A minibinder against a DUF5648 protein from Hericium alpestre

The starting design is a helical minibinder of 70 residues that lays its third helix across a DUF5648 domain-containing protein from Hericium alpestre. All structures and binding outcomes here are computed, not measured.

Target sequence, possibly one domain of the protein: MKGFPIVFAFIIYITSQSLASPAVKNNVRVFRSNSYMTHYYTIDPSQMETWITSMQGQSQGDTALVFGTLQPLTTPVFAVHNSDADFIYTTSSDEVNTLVAEGWVDLGIYWYAFTAQVCDSVPLYVVDNPTMTDHLYATNSTERDVAISSQGYVDEGIAMYVLPLSD

Starting binder: MLTPAQEAEADRLEREIEDFRRNGAAMSAAEREAFFERRLARLVEINRENPSPRIPSLMIELIAVYTRLQ

A model of the two together, with the target as the first chain:
Amino acid sequence: MKGFPIVFAFIIYITSQSLASPAVKNNVRVFRSNSYMTHYYTIDPSQMETWITSMQGQSQGDTALVFGTLQPLTTPVFAVHNSDADFIYTTSSDEVNTLVAEGWVDLGIYWYAFTAQVCDSVPLYVVDNPTMTDHLYATNSTERDVAISSQGYVDEGIAMYVLPLSD
Amino acid sequence: MLTPAQEAEADRLEREIEDFRRNGAAMSAAEREAFFERRLARLVEINRENPSPRIPSLMIELIAVYTRLQ
């Protein structure tokens, strides 16, 4: 049984790769501070639970699905925050360095997401309210449009590409 | 607004959190948990007495460091 054709070897290799378990998708959980009316995001349920119990605020559910580990075509998403209770989530390490030089604190990698619309991903829009010192992240374009038209937010485009919630 | 005494305490807590970031991996799990719970509780108390955005910022940093060390 020597001399398996190269085609058979490629087929076996391809089918072995295709039998790998799908990567686990993680909910991006939304917390809103009552004191500052600002939004914090995490995929870590223990971190969300600690925010709820130690800070004045509540969960607002989930906004997207992302990855907790590096996946093909994904990149790290960094979280930074400042003393005005604002958060920025970015794929750009240059932006992190700029914000740290301005006094923001680098919290490290919070999840992994896409930088382009691939794999059935959708935009995660970001809007900024400089008066409230808040960045709001949403896949729902109606939510983005209402924030801009009625709530004092300024459109800052697409922060990253993420997966829509299952339902 | 924090009082001068509360500002000094926040300064100490900030230094302790930075030390925890650098050295917390060498602590036992029980020591990390005790450190975390005590400092978080103190930050909650200060914030309740005199709300200031500096205090939630320190809480966020402490929680992020502790999560990473687990």

On the binder's third helix, I60 sits among target Y40, M55, H81 and F87, while I63 rests on Q47, T50 and W51 of a target helix. Binder P53 and P56 lie against target Y36, which also hydrogen-bonds to the backbone of binder S52. Binder S57, M59 and E61 meet target S83, M55 and V105, respectively, and binder R68 bonds to the backbone of target L107. From the second helix, binder L40 and V44 lean on target S54. Each design mutates the current lead, initially this starting binder.

1. R21→E + T67→K ranks lower than the start. Binder R21 originally grazes target D106, and binder T67 grazes target D44 and Q47. The variant cannot be placed reliably on the target. A glutamate near D106 might be repelled, but the effects of the two mutations cannot be separated.

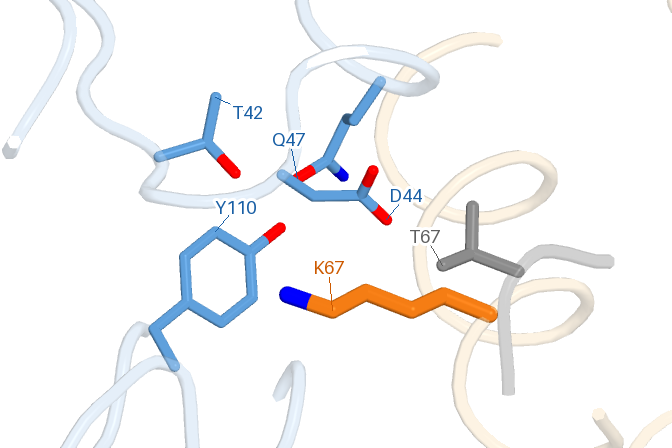
T67→K beside target T42, D44, Q47 and Y110, with the old side chain gray, the new one orange and target residues blue. In every panel, a dashed line is a polar contact in that particular model; the text counts only contacts that most of the models share.

2. With F36→L + S57→N, predicted binding is weaker. In the lead, binder F36 just reaches target T50, and the small S57 fits against target loop residue S83. Asparagine could crowd that loop, or leucine could loosen the binder's own packing, but the variant has no dependable pose in which to check either idea.

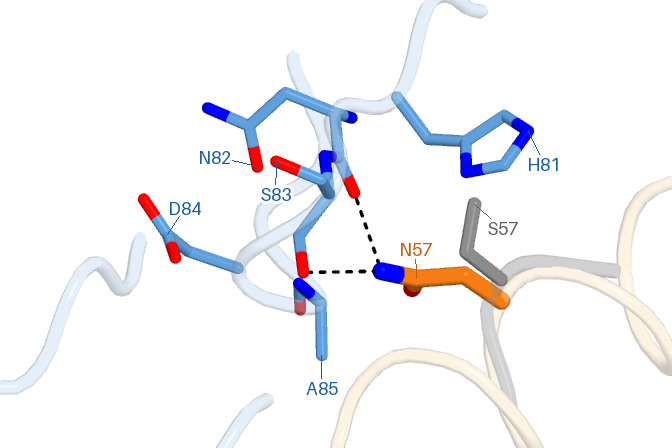
S57→N beside the target stretch from H81 to A85.

3. L40→F + M59→Y is predicted to bind far worse, so the start remains the lead. Aromatic rings replace the aliphatic side chains that meet target S54 and M55, and no convincing binding position emerges. Together, the rings may be too bulky for this patch.

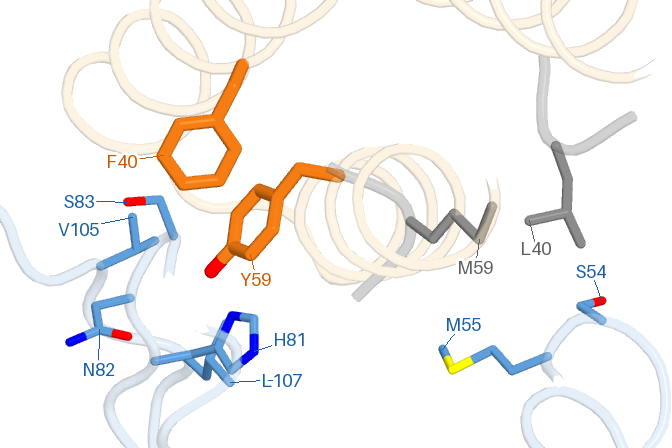
M59→Y and L40→F, with target residues including S54, M55 and H81.

4. P56→E ranks far higher and becomes the current lead. Proline, early in the binder's third helix, rests only on target Y36. Glutamate keeps that contact, extends to target Y40 and M55, and hydrogen-bonds to target S33 and Y40. The longer side chain plausibly fills space that proline leaves open, and removing proline may also ease the helix geometry.

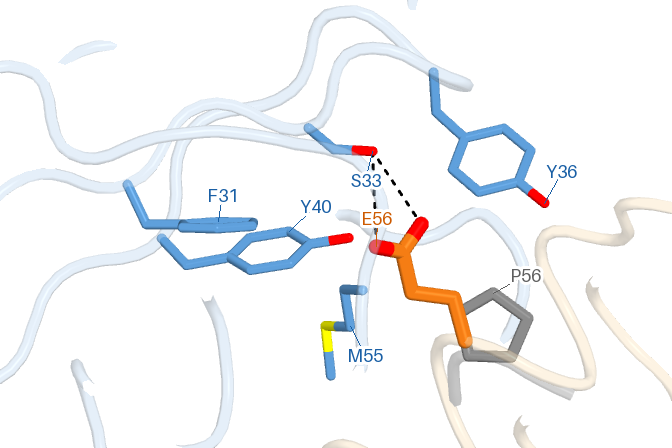
P56→E among target F31, S33, Y36, Y40 and M55.

5. The modelled interaction gets much weaker with L40→V + P51→S. In the binder's loop, serine gains a hydrogen bond to target Y36, which proline only brushes, but the shorter valine nearly loses touch with target S54. That thinner packing, or valine's poorer fit to a helix, may outweigh the new bond, although the serine could also be responsible.

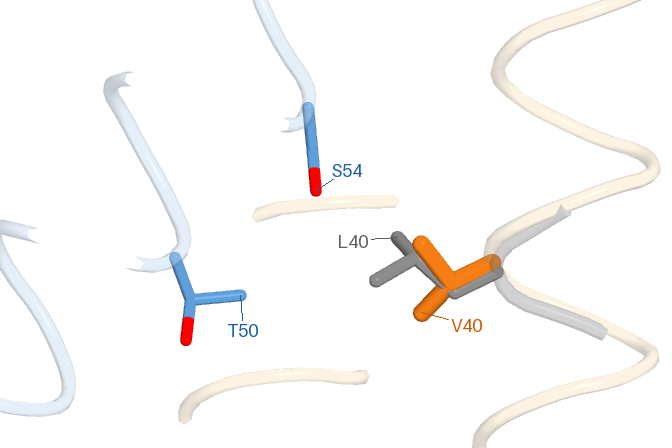
L40→V opposite target T50 and S54.

6. P51→G + T67→S is expected to help, and both mutations are carried forward. Binder S67 hydrogen-bonds to target D44, where threonine makes only glancing contact. Glycine, like proline, hardly reaches target Y36, and binder I60 loses its contact with target M55. The gain could come from a more flexible loop or from the new bond.

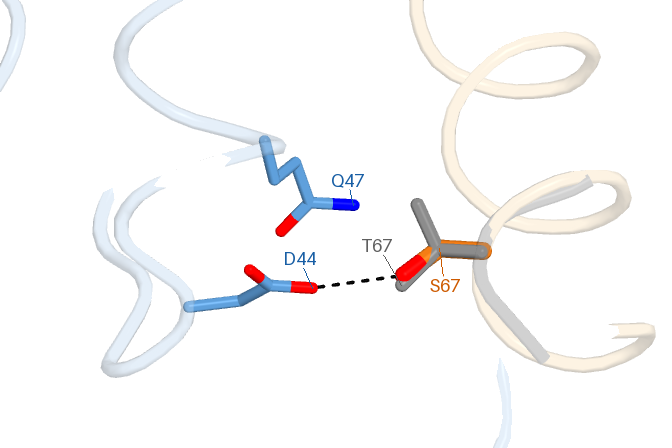
T67→S near target D44 and Q47.

7. M59→F ranks lower than the new lead. The ring keeps methionine's contact with target M55 and adds target S54, but binder N47 loses a hydrogen bond to target Y36. In this setting, the broader packing apparently does not repay the adjustments around it.

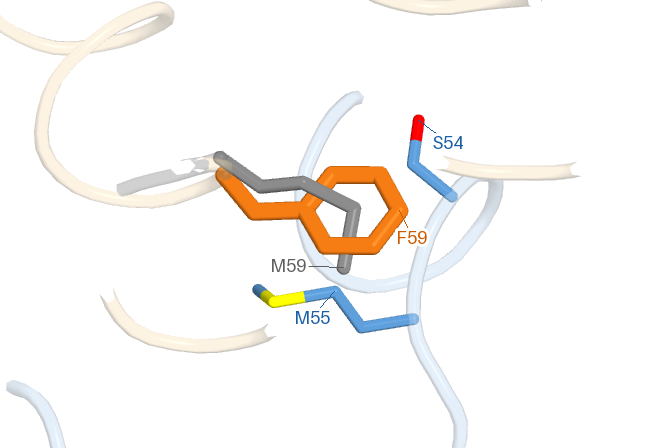
M59→F against target S54 and M55.

8. For D11→E + M59→F, predicted binding is also weaker. Binder position 11 has no persistent target contact with either side chain. F59 again covers target S54 and M55, and the bond from binder N47 to target Y36 again disappears. Binder S57 also loses hydrogen bonds to the backbone of target N82 and A85, suggesting a less favorable seating.

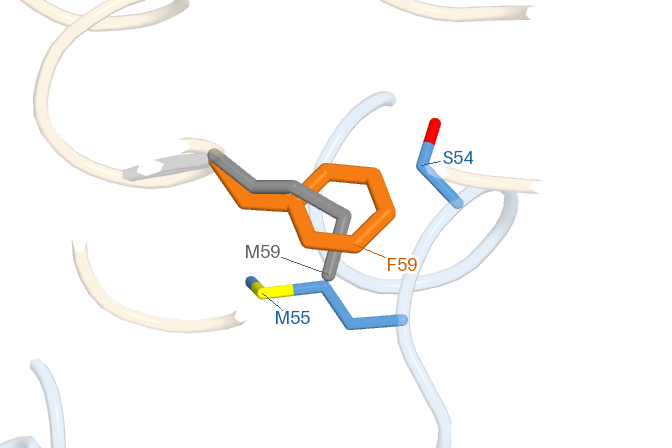
M59→F, from the design that also carries D11→E, with target S54 and M55.

9. E61→Q + S67→E leaves the ranking about the same, and the lead is kept. Glutamine lies on target V105 as glutamate does. Binder E67 trades serine's hydrogen bond for a negative charge close to the equally negative target D44, while binder S57 gains a bond to target H81. These changes may offset one another, or each may matter little.

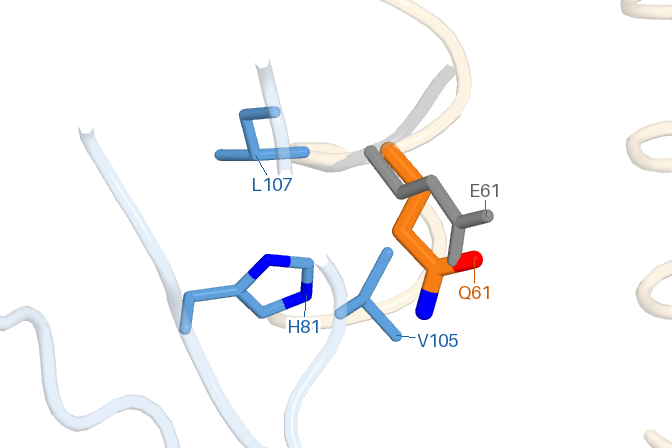
E61→Q alongside target H81, V105 and L107.

10. E56→Q is expected to hurt. The neutral amide preserves the hydrogen bonds to target S33 and Y40 and the packing against target Y36, Y40 and M55. Elsewhere, binder I60 regains target M55 and binder N47 loses its bond to target Y36. That loss may contribute, but the contacts at position 56 do not explain the drop.

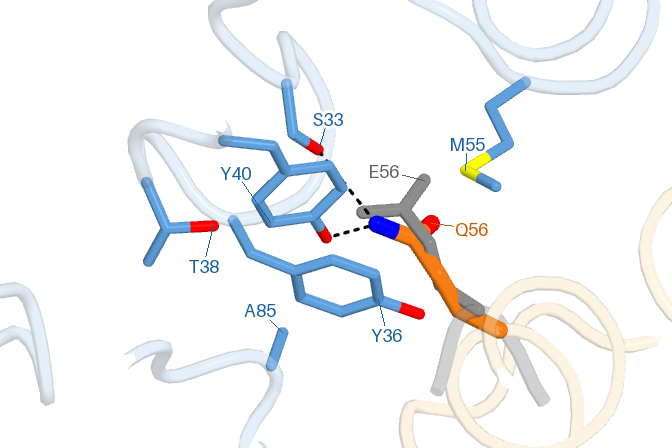
E56→Q surrounded by target S33, Y36, T38, Y40, M55 and A85.

11. With M59→F + E61→Y, the modelled interaction gets stronger, giving a new lead. Binder F59 spans target S54 and M55, Y61 takes over the contact with target V105, and E56 now reaches target A85. The gain comes despite lost contacts from binder V44, N47 and S57 to target S54, Y36 and N82, respectively. Since M59→F alone ranks lower against the same lead, tyrosine appears to make the difference, independently or in concert with F59. Its ring probably suits the hydrophobic valine better than a carboxylate does.

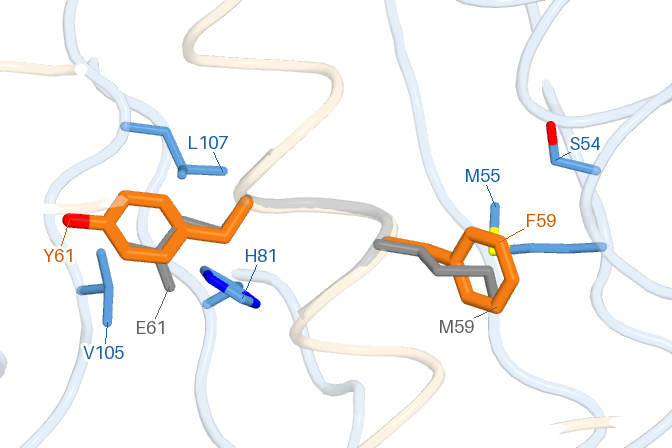
E61→Y and M59→F with target S54, M55, H81, V105 and L107.

12. R54→E is predicted to bind worse. This binder position bonds to target S83 backbone to backbone, and that link survives the charge reversal. What disappears is a hydrogen bond from binder R21 to the backbone of target D106. The cost may therefore be indirect, or electrostatic, since target D84 adjoins S83.

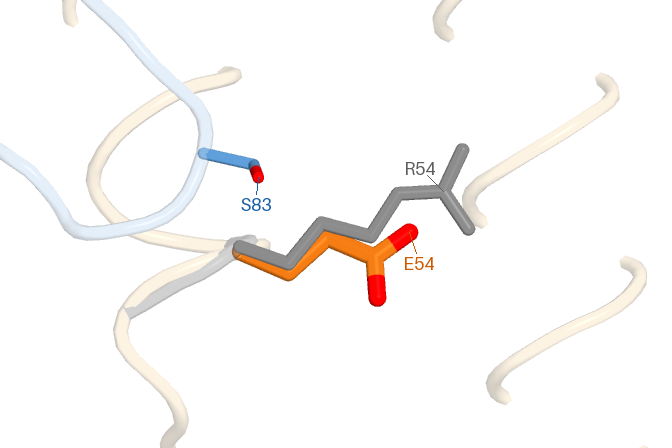
R54→E next to target S83.

13. S52→V ranks below the current lead. The backbone bond to target Y36 persists, and binder S57 recovers its bonds to the backbone of target N82 and A85, while binder R21 lets go of target D106. A branched, nonpolar side chain may suit this binder loop less well, but the contacts give no clear answer.

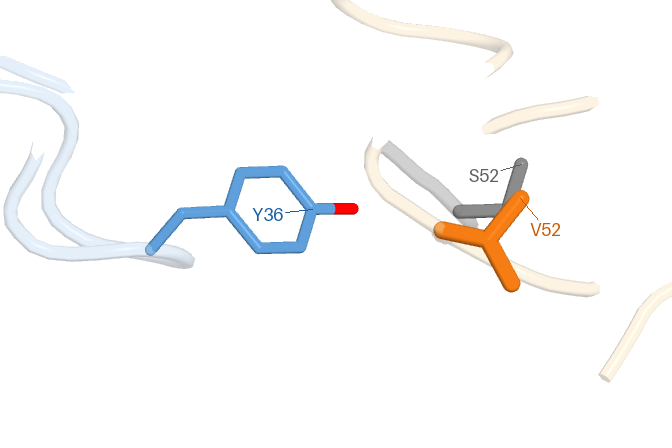
S52→V beside target Y36.

14. Predicted binding is far weaker with I63→K + A64→V. In the lead, binder I63 nestles against target Q47, T50 and W51, and binder A64 against target L107. The variant has no trustworthy placement. Lysine would bring a charge onto the tryptophan patch and valine would add bulk where a methyl group fits, so either could unseat the helix.

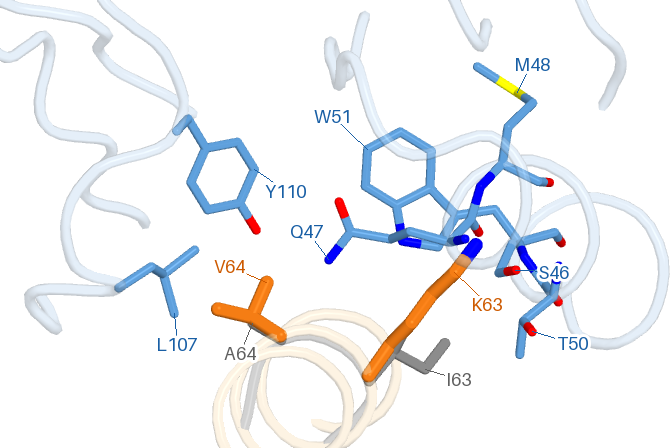
I63→K and A64→V laid onto the earlier design's pose, with target residues including Q47, T50, W51 and L107.

15. E56→Q + I60→A ranks far lower. Alanine retains target F87 but cannot reach target Y40 or H81 as isoleucine does. Binder Q56 keeps its hydrogen bonds while losing packing against target Y40 and A85, and binder R21 loses its bond. Contacts gained by binder V44 and G51 evidently do not compensate. E56→Q alone costs less in an earlier lead, so a gap at position 60 probably accounts for much of the fall.

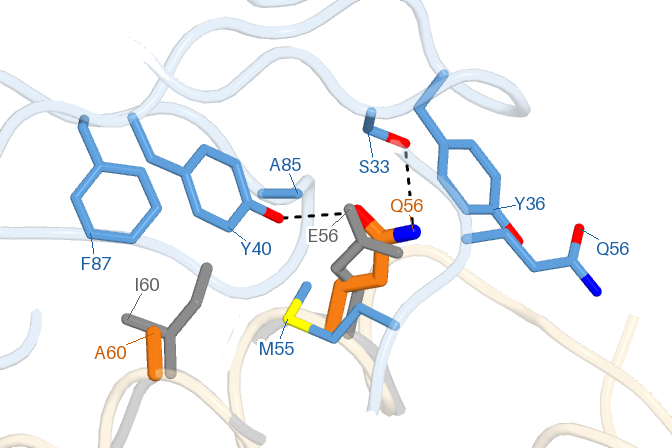
E56→Q and I60→A, with target residues including S33, Y36, Y40, M55 and F87.

16. A26→D + S67→T makes little difference to predicted binding and is not kept. Binder position 26 makes no lasting target contact before or after. In the current lead, S67 only skims target D44 and Q47, and threonine does the same, which suggests that serine's earlier hydrogen bond is dispensable.

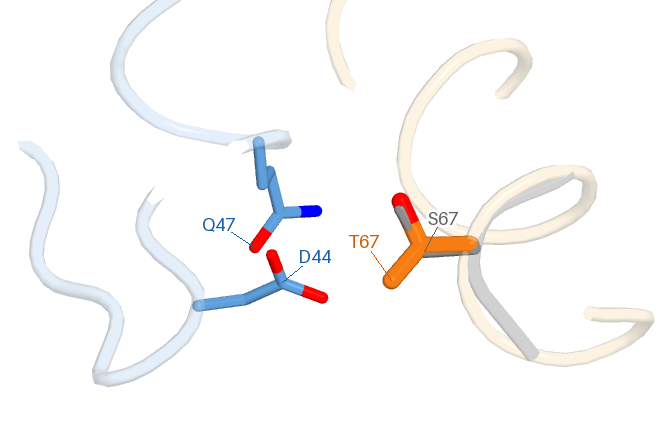
S67→T facing target D44 and Q47.

17. R21→K + E56→M ranks about level with the lead, which stays. Lysine gives up arginine's bond to target D106. Methionine keeps target Y36 and M55 but loses the packing against target Y40 and A85 along with glutamate's hydrogen bonds, while binder V44 regains target S54. Those bonds thus seem replaceable, perhaps because a long nonpolar side chain fills the site without the cost of stripping water from a polar group.

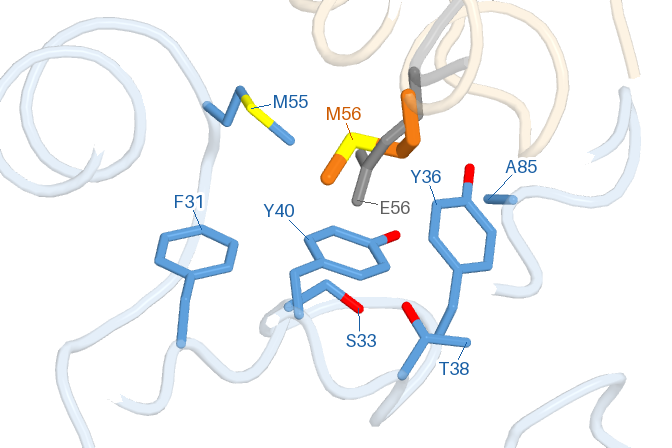
E56→M amid target residues including S33, Y36, Y40, M55 and A85.

18. I60→M + Y61→W is predicted to bind worse. Methionine holds target Y40 and F87 and exchanges target H81 for W51 and M55, while tryptophan spreads from target V105 onto H81 and L107. Binder S57 regains its bonds to target N82 and A85, but binder R21 loses target D106 and binder E56 loses target A85. The new side chains touch more of the target, yet may fit its shape less well.

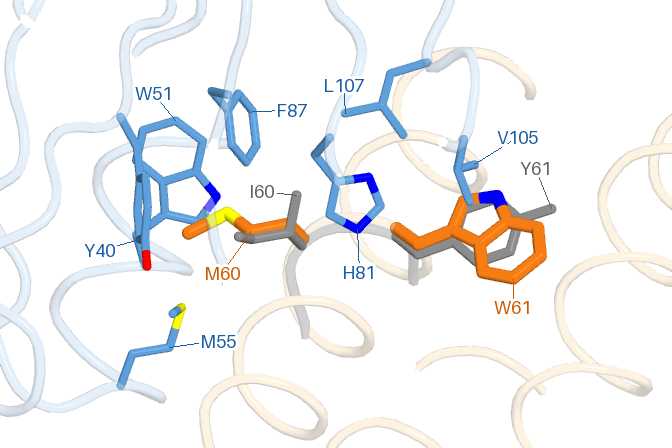
I60→M and Y61→W with target Y40, W51, M55, H81, F87, V105 and L107.

The best overall is design 11, which carries P51→G + P56→E + M59→F + E61→Y + T67→S. It ranks far higher than the start, and its interface is predicted with confidence.

Final binder: MLTPAQEAEADRLEREIEDFRRNGAAMSAAEREAFFERRLARLVEINRENGSPRIESLFIYLIAVYSRLQ

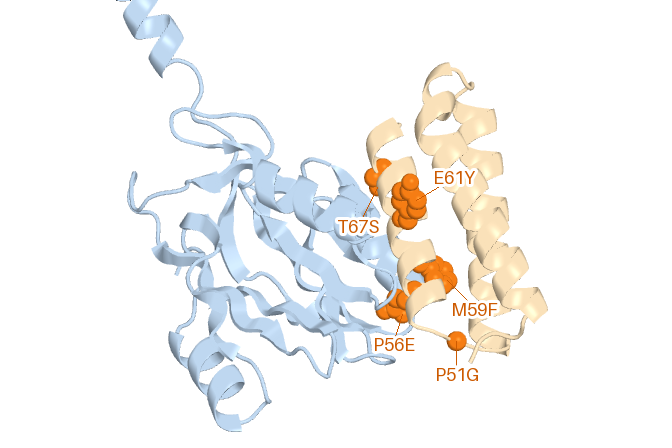
The final complex, with the target pale blue, the binder pale orange and side chains that differ from the start as orange spheres.

The predictions favor a binder whose third helix carries the interface. The clearest gain is at binder position 56, where a long side chain reaches target Y36 and M55. Glutamate ranks far above proline and also above glutamine, while methionine, tried alongside R21→K, does about as well. The favored packing puts isoleucine at 60 against target Y40, H81 and F87, tyrosine at 61 against target V105, isoleucine at 63 against target W51, and alanine at 64 against target L107, though all of this rests on paired mutations. Phenylalanine at 59 is favored only in company with Y61.

Around that core, the predictions support keeping binder L40, S52, R54 and S57, with G51 in the loop, while position 67 appears to accept serine or threonine. They argue against trimming I60, combining a charge at 63 with bulk at 64, placing aromatic rings at both 40 and 59, or reversing the charge at 54. An added hydrogen bond or a wider contact is not enough on its own to strengthen predicted binding to this target.